Designing a minibinder against a halobacterial CopG domain protein

This site asks a binder to handle mixed chemistry: a strand with small hydrophobic side chains lies among loops and helices bearing both positive and negative charges. Covering any of these groups displaces water, and the new contacts have to repay the cost. The target is a ribbon-helix-helix CopG domain-containing protein from Halobacteria, possibly a single domain of it.

Target sequence: MSDELEELRKKTERGDRNDEIRTEADSAFVDELVDAIEAVDSGERPKTVAVRDQPVAALLATLDEDDAEMTAVGNALEEALGRECSEGFDRSEIVRLAVRVGLETATPEKTEQLSDAVGRHAQQNI

Starting minibinder, 85 residues: SIEEVLANYPGYYVSAIYEVEFEGEEYTILVLQDKKGNAEYFIFDEDGTVYDLGDYIAINPDPDDAKNLDKADLFEILRVWKENQ

This is the structural model for those sequences.
């Protein structure tokens, strides 16, 4: 009983301290992200990511020939992101969703920082 | 030739042709797209040798952005391709 309460208290206290430290580091990282977003928008940095992965390319080519399977995969990825299901997925959409799922699963704080940077960039340019 | 490449991709059309100098050499980047918006990328070197990037998964923006690649995008494609030669 008391060990469980102590463990909960430890997690809460660590979370608060980590949040303060991460907020300072997060602010600097978010600033860099905003600068990078501006560079991409201006054409100084690429908006295209080129990656070679032969097995994944074969998977995508296979999905491209099977609309039912591509839709199933796309909707599974959107569900993983908490989004509504869609139709009409293409290869680029599958890859974009898969990258977002992977980042959200492994490093959700980076996804949150990206969202913050996108929001701040949009605010600056409206 | 572009016609020979296109003949191997039924249902695709030429979406864009880019001519770019990279690291002192001239390249042509050909983009084929289908009606779904999938893009296939090809590099023609100075000698006219064609490299099919079908082994690559490039994260493209939507189909409209594949028609509007900037020099930075073209350099990124060529950079990655050269690193894998």

Every verdict on binding here, like every structure, comes from prediction rather than measurement. Each round mutates the reference, meaning the best binder so far, and is compared with it. Mutations carry forward only when the reference is replaced.

Q: What does E76L do at a helix position where the binder's glutamate rests against target Pro46?

A: The modelled interface improves, and this design becomes the reference. Leu76 keeps that contact and also reaches target Thr48, while several contacts shift elsewhere. A nonpolar side chain probably suits the proline ring and threonine methyl group better than a carboxylate does.

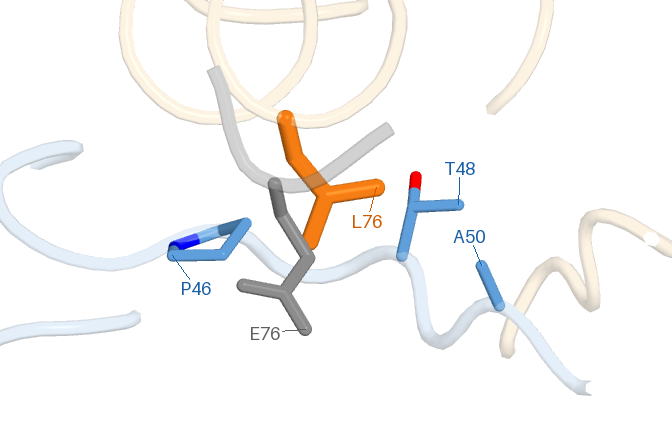
E76L beside target Pro46, Thr48 and Ala50, with the old side chain gray, the new one orange and target residues blue. Each close-up shows one of several predicted models, with close polar atoms joined by dashes; only those that persist from model to model count as bonds in the text.

Q: Binder loop residue Lys36 forms salt bridges with target Asp64 and Asp67 and hydrogen-bonds to the Asp64 backbone. How does K36N fare?

A: It brings a large predicted loss. Asn36 only grazes target Asp90. Shorter and uncharged, it presumably cannot serve this acidic patch.

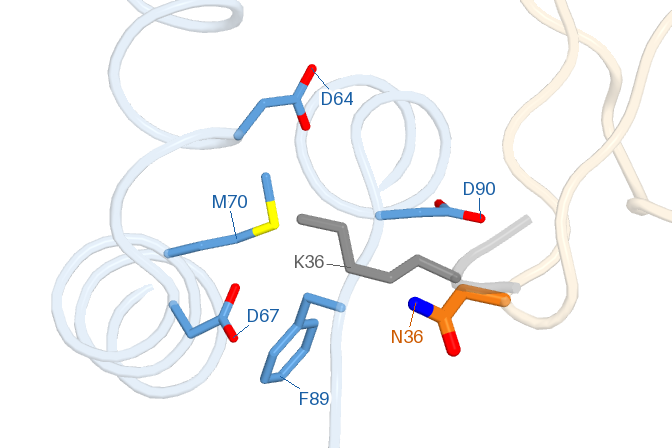
K36N with target Asp64, Asp67 and Asp90.

Q: What if K36L replaces the same salt-bridging lysine?

A: The modelled interface deteriorates sharply. No reliable binding arrangement emerges, so new contacts cannot be described. Losing the positive charge is a likely cause.

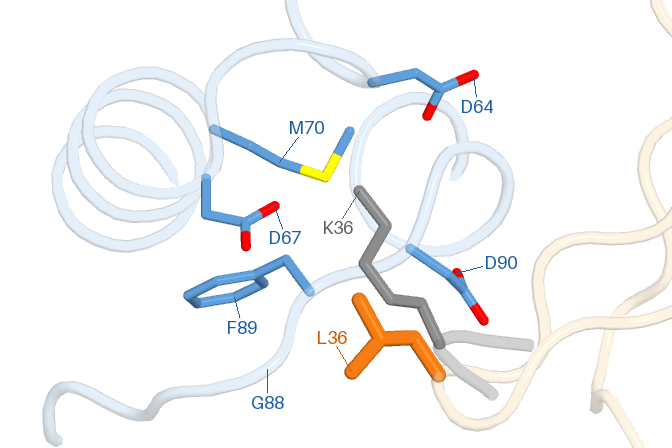
K36L with target Asp64, Asp67 and Met70.

Q: And K36R, again facing target Asp64 and Asp67?

A: The prediction is essentially unchanged, so lysine stays. Arg36 preserves the salt bridges, lies against target Met70, Phe89 and Asp90, and hydrogen-bonds to the Phe89 backbone. Together, these variants suggest that charge matters more here than extra packing.

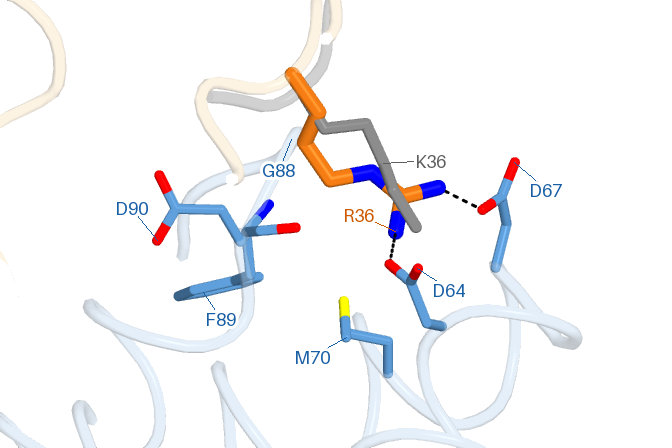
K36R with target Asp64, Asp67, Met70, Phe89 and Asp90.

Q: Glu40, on a binder strand, pairs with the charge of target Arg91. What follows from E40M?

A: A predicted loss. Met40 finds no lasting partner on the target, so the salt bridge appears to be given up for nothing.

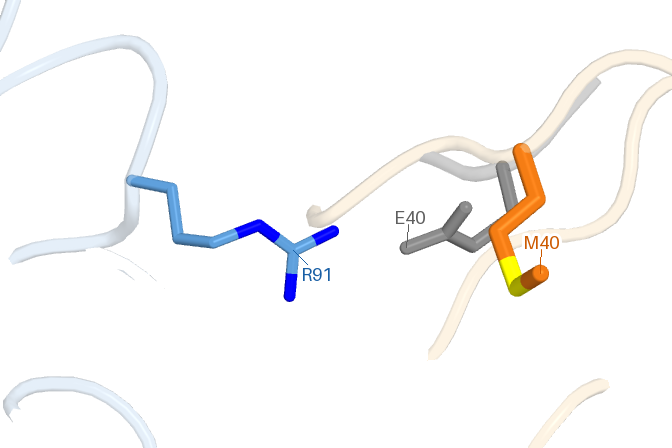
E40M beside target Arg91.

Q: Binder strand residue Ile57 pairs its backbone with target Val51 and touches target Ala57. What does I57T do?

A: The modelled interface deteriorates. Thr57 merely brushes target Ala50 and Val51, and binder Asp55 loses its salt bridge to target Arg52. The smaller, more polar side chain may anchor the strand less securely.

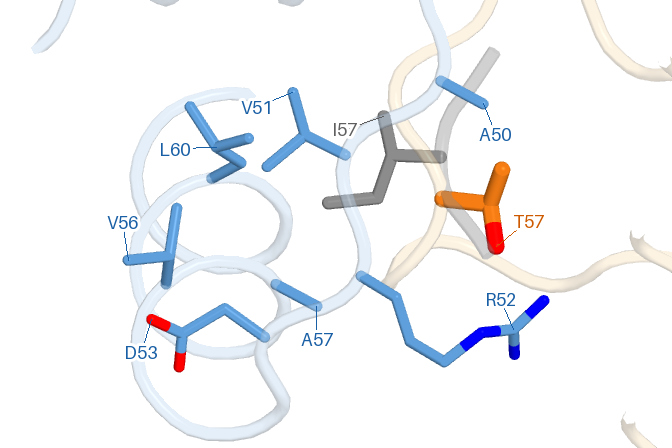
I57T with target Ala50, Val51, Arg52 and Ala57.

Q: What happens with A72W, where the binder's helical alanine sits against target Arg45 and Pro46?

A: The predicted loss is large. The binder can no longer be placed with confidence, so the explanation is tentative: tryptophan may be too bulky where this helix meets the target loop.

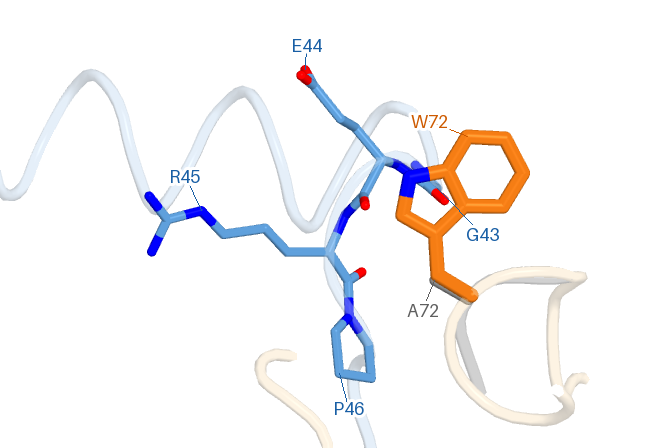
A72W laid onto the earlier design's pose, beside target Gly43, Glu44, Arg45 and Pro46.

Q: Binder Ala58 makes only faint contact, while Ile59 pairs its backbone with target Val49 and packs among target Val49, Val51, Ser92, Val95 and Arg96. How does A58I/I59V fare?

A: It yields a predicted gain, and both strand mutations enter the reference. Ile58 covers target Ala50 and hydrogen-bonds through its backbone to target Ser92. Val59 retains the old contacts except Val51. The strand may fit more snugly, but neither mutation can be credited alone.

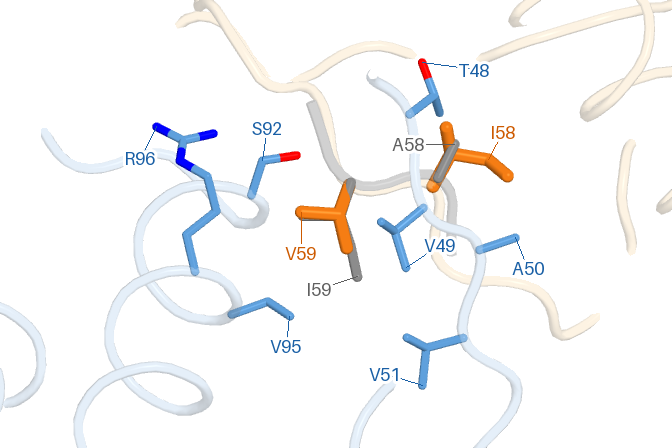
A58I/I59V with target Val49, Ala50, Ser92, Val95 and Arg96.

Q: With binder Ile58 now contacting target Ala50 and Ser92, what does I58W change?

A: The modelled interface holds level, and isoleucine remains. Trp58 spans target Thr48 and Ala50 but drops the Ser92 hydrogen bond. Other hydrogen bonds come and go, perhaps balancing out.

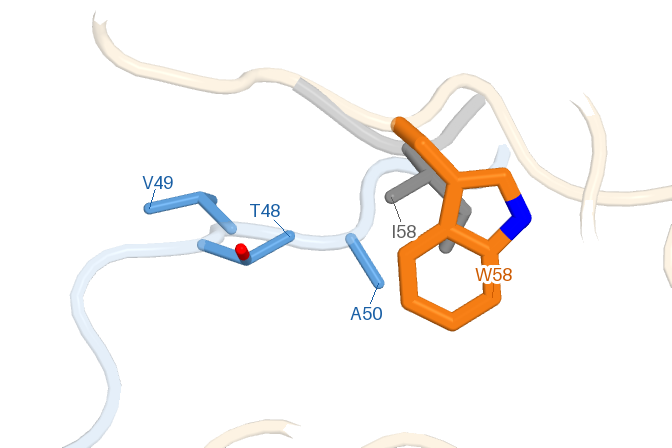
I58W with target Thr48, Val49 and Ala50.

Q: In the binder's loops, Asp55 forms a salt bridge with target Arg52 and a hydrogen bond with target Gln54, while the Asn68 backbone bonds to target Lys47. What comes of D55F/N68T?

A: A predicted loss results. Phe55 only leans on Gln54, whereas Thr68 keeps the backbone bond. The missing polar contacts of Asp55 are the likelier cause, although the mutations are not tested separately.

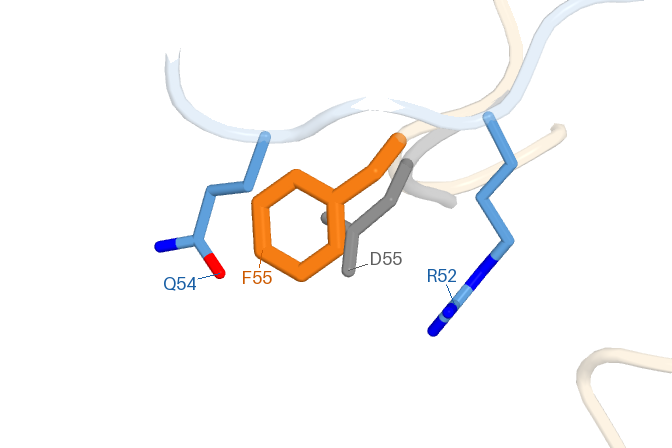
D55F with target Arg52 and Gln54.

Q: Binder Ile57 now nestles among target Val51, Val56, Ala57 and Leu60. What is the effect of I57L?

A: There is little predicted difference, and the reference stands. Leu57 loses that packing but keeps the backbone pairing with Val51, which may be the more important feature.

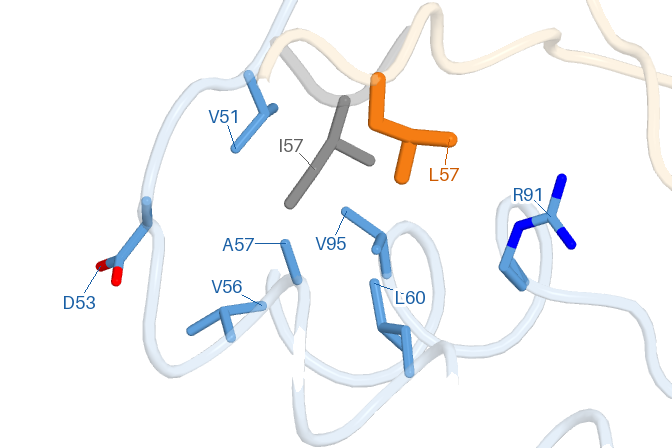
I57L with target Val51, Val56, Ala57 and Leu60.

Q: How about I58F, replacing the isoleucine that meets target Ala50 and Ser92?

A: The modelled interface deteriorates. Phe58 keeps those contacts and adds target Thr48, but binder Val59 stops packing against target Val49 and Ser92. The ring may unsettle its neighbour. Size alone is no explanation, since tryptophan, which leaves the Val49 packing intact, is tolerated.

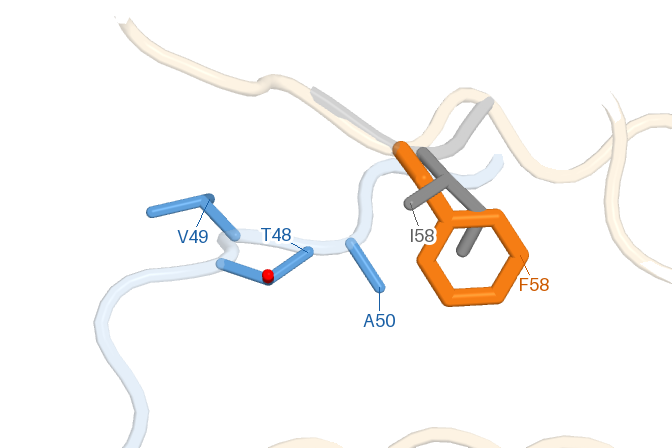
I58F with target Thr48, Val49 and Ala50.

Q: Binder loop residue Asn60 hydrogen-bonds through its backbone to target Ser92 and Arg96. What does N60L bring?

A: A large predicted gain, making this the new reference. Binder Leu60 keeps the same bonds, and packing shifts modestly elsewhere, with binder Ile58 reaching target Thr48. The contacts do not explain so large an effect. Leucine may simply be cheaper to shield from water.

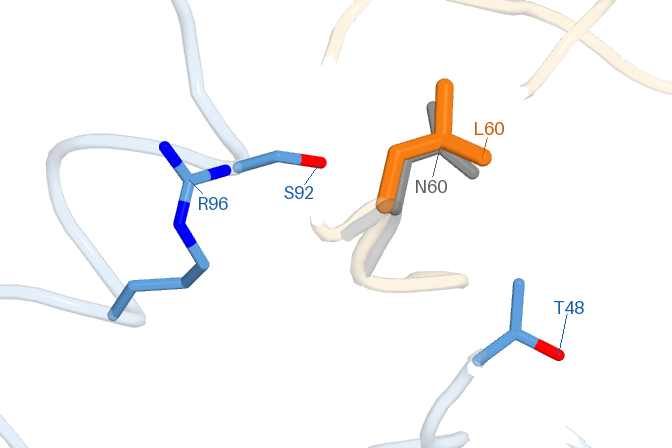
N60L with target Thr48, Ser92 and Arg96.

Q: The backbone of binder strand residue Ala39 bonds to target Arg91, and binder helix residue Asp65 touches target Lys47. How does A39L/D65R turn out?

A: The modelled interface deteriorates greatly. Leu39 retains the backbone bond, but Arg65 scarcely reaches Lys47. Repulsion between positive charges is plausible, as is crowding by leucine, and this round cannot separate them.

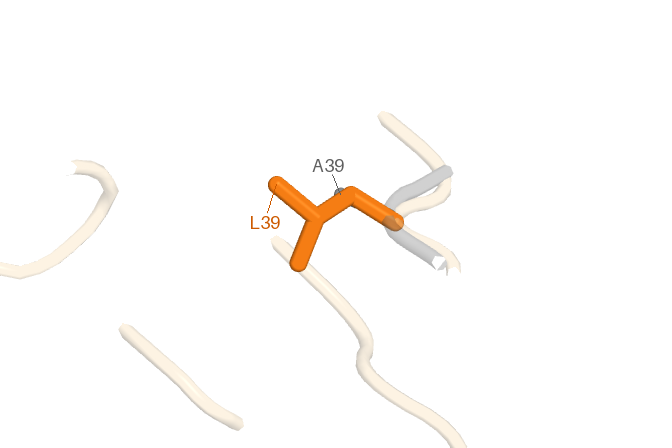
A39L, with no target residue close enough to be drawn.

Q: Binder loop residue Pro61 lies against target Lys47, its backbone bonded to target Arg96. What does P61D do?

A: It gives a predicted loss. Asp61 adds a salt bridge to Arg96 but leaves Lys47, and binder Asp55 and Asn84 lose polar links to target Arg52. Proline's packing and rigidity may be worth more than the new charge pair.

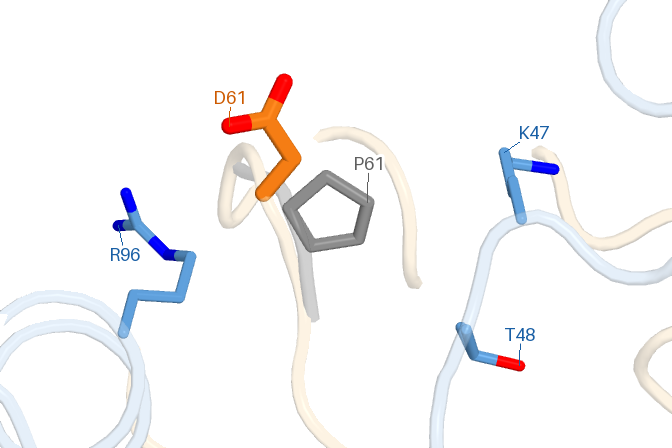
P61D with target Lys47, Thr48 and Arg96.

Q: What about L60E, where the binder's leucine bonds through its backbone to target Ser92 and Arg96?

A: The modelled interface deteriorates. Glu60 still hydrogen-bonds to both, but binder Val59 loses its packing against target Val49. With asparagine also faring worse than leucine, this position seems to prefer a nonpolar side chain.

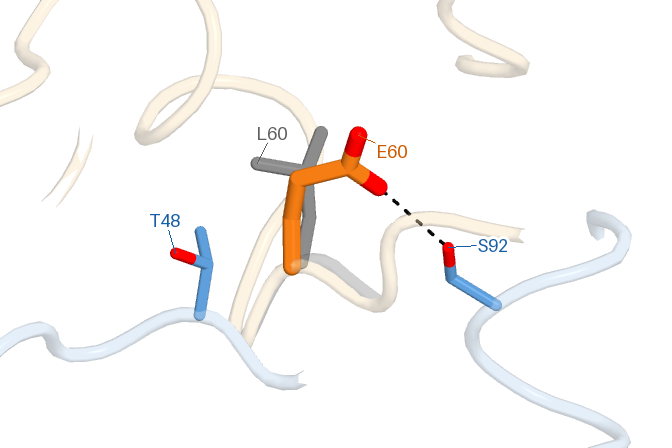
L60E with target Thr48 and Ser92.

Q: In the current reference, binder Ile57 pairs with target Val51 and touches target Ala57. How does I57L fare in this setting?

A: The prediction is again about even, and isoleucine is kept. Leu57 maintains the pairing and packs against target Arg91 and Val95 instead. Either hydrophobic isomer apparently supports the strand.

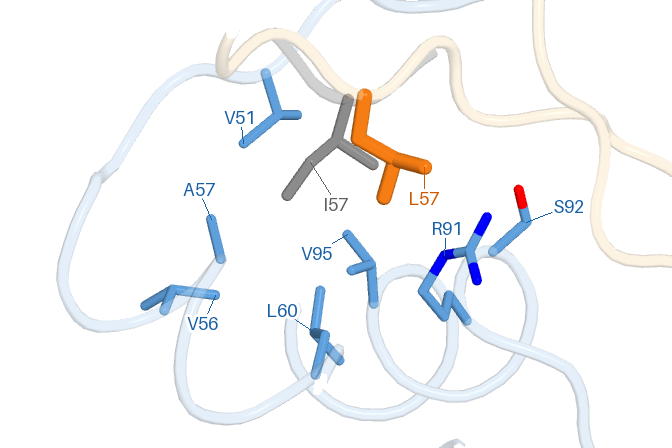
I57L with target Val51, Ala57, Arg91 and Val95.

Q: Binder helix residue Asp73 touches target Pro46, forms a salt bridge with target Lys47, and hydrogen-bonds to the Lys47 backbone and to target Thr48's backbone and side chain. What follows from D73T?

A: A large predicted loss. Thr73 keeps only the Lys47 backbone bond and packing against Thr48, while binder Asp65 and Asn68 also let go of Lys47. The carboxylate probably organizes a network that a hydroxyl cannot sustain.

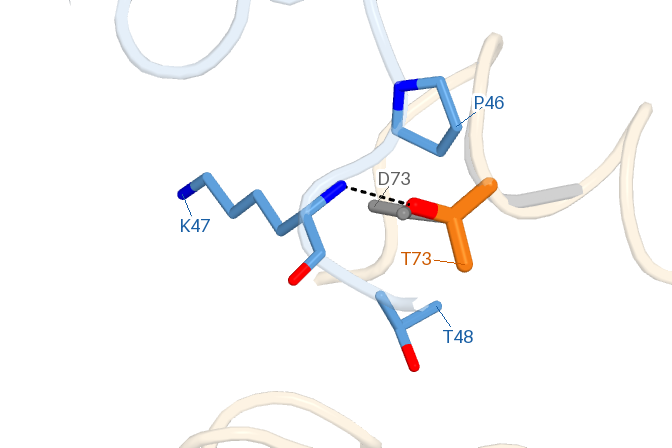
D73T with target Pro46, Lys47 and Thr48.

The best design overall carries A58I/I59V/N60L/E76L. Its interface is confidently modelled and represents a large predicted gain over the start.

Final sequence: SIEEVLANYPGYYVSAIYEVEFEGEEYTILVLQDKKGNAEYFIFDEDGTVYDLGDYIIVLPDPDDAKNLDKADLFLILRVWKENQ

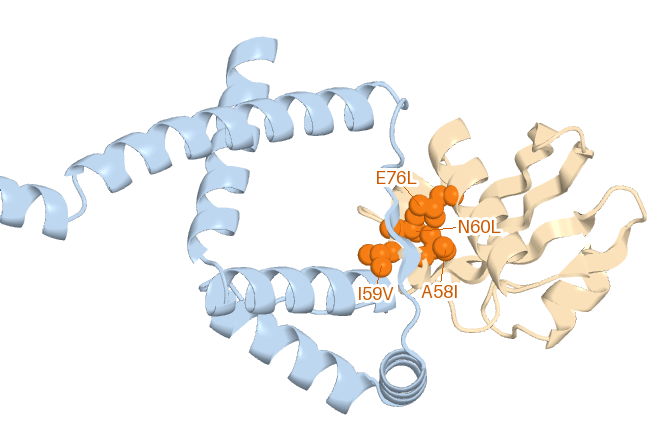
The final complex, with the target pale blue, the binder pale orange and side chains that differ from the start as orange spheres.

The predictions favor a binder strand that pairs with the backbone of target Val49 and Val51 and carries hydrophobic side chains into the following loop. On the binder, that means isoleucine or leucine at 57, isoleucine at 58 together with valine at 59, and especially leucine at 60. Tryptophan is tolerated at 58, and leucine is preferred to glutamate at 76, beside target Pro46.

Around that strand, they favor matched charges: lysine or arginine at binder position 36 for target Asp64 and Asp67, binder Glu40 for target Arg91, and binder Asp73 for target Lys47 and the adjoining backbone. Binder Asp55 and Asp65 also look worth keeping, though that evidence comes from paired mutations. The predictions weigh against removing these charges, and against giving the binder tryptophan at 72, phenylalanine at 58, aspartate in place of Pro61, or polar side chains at 57 and 60.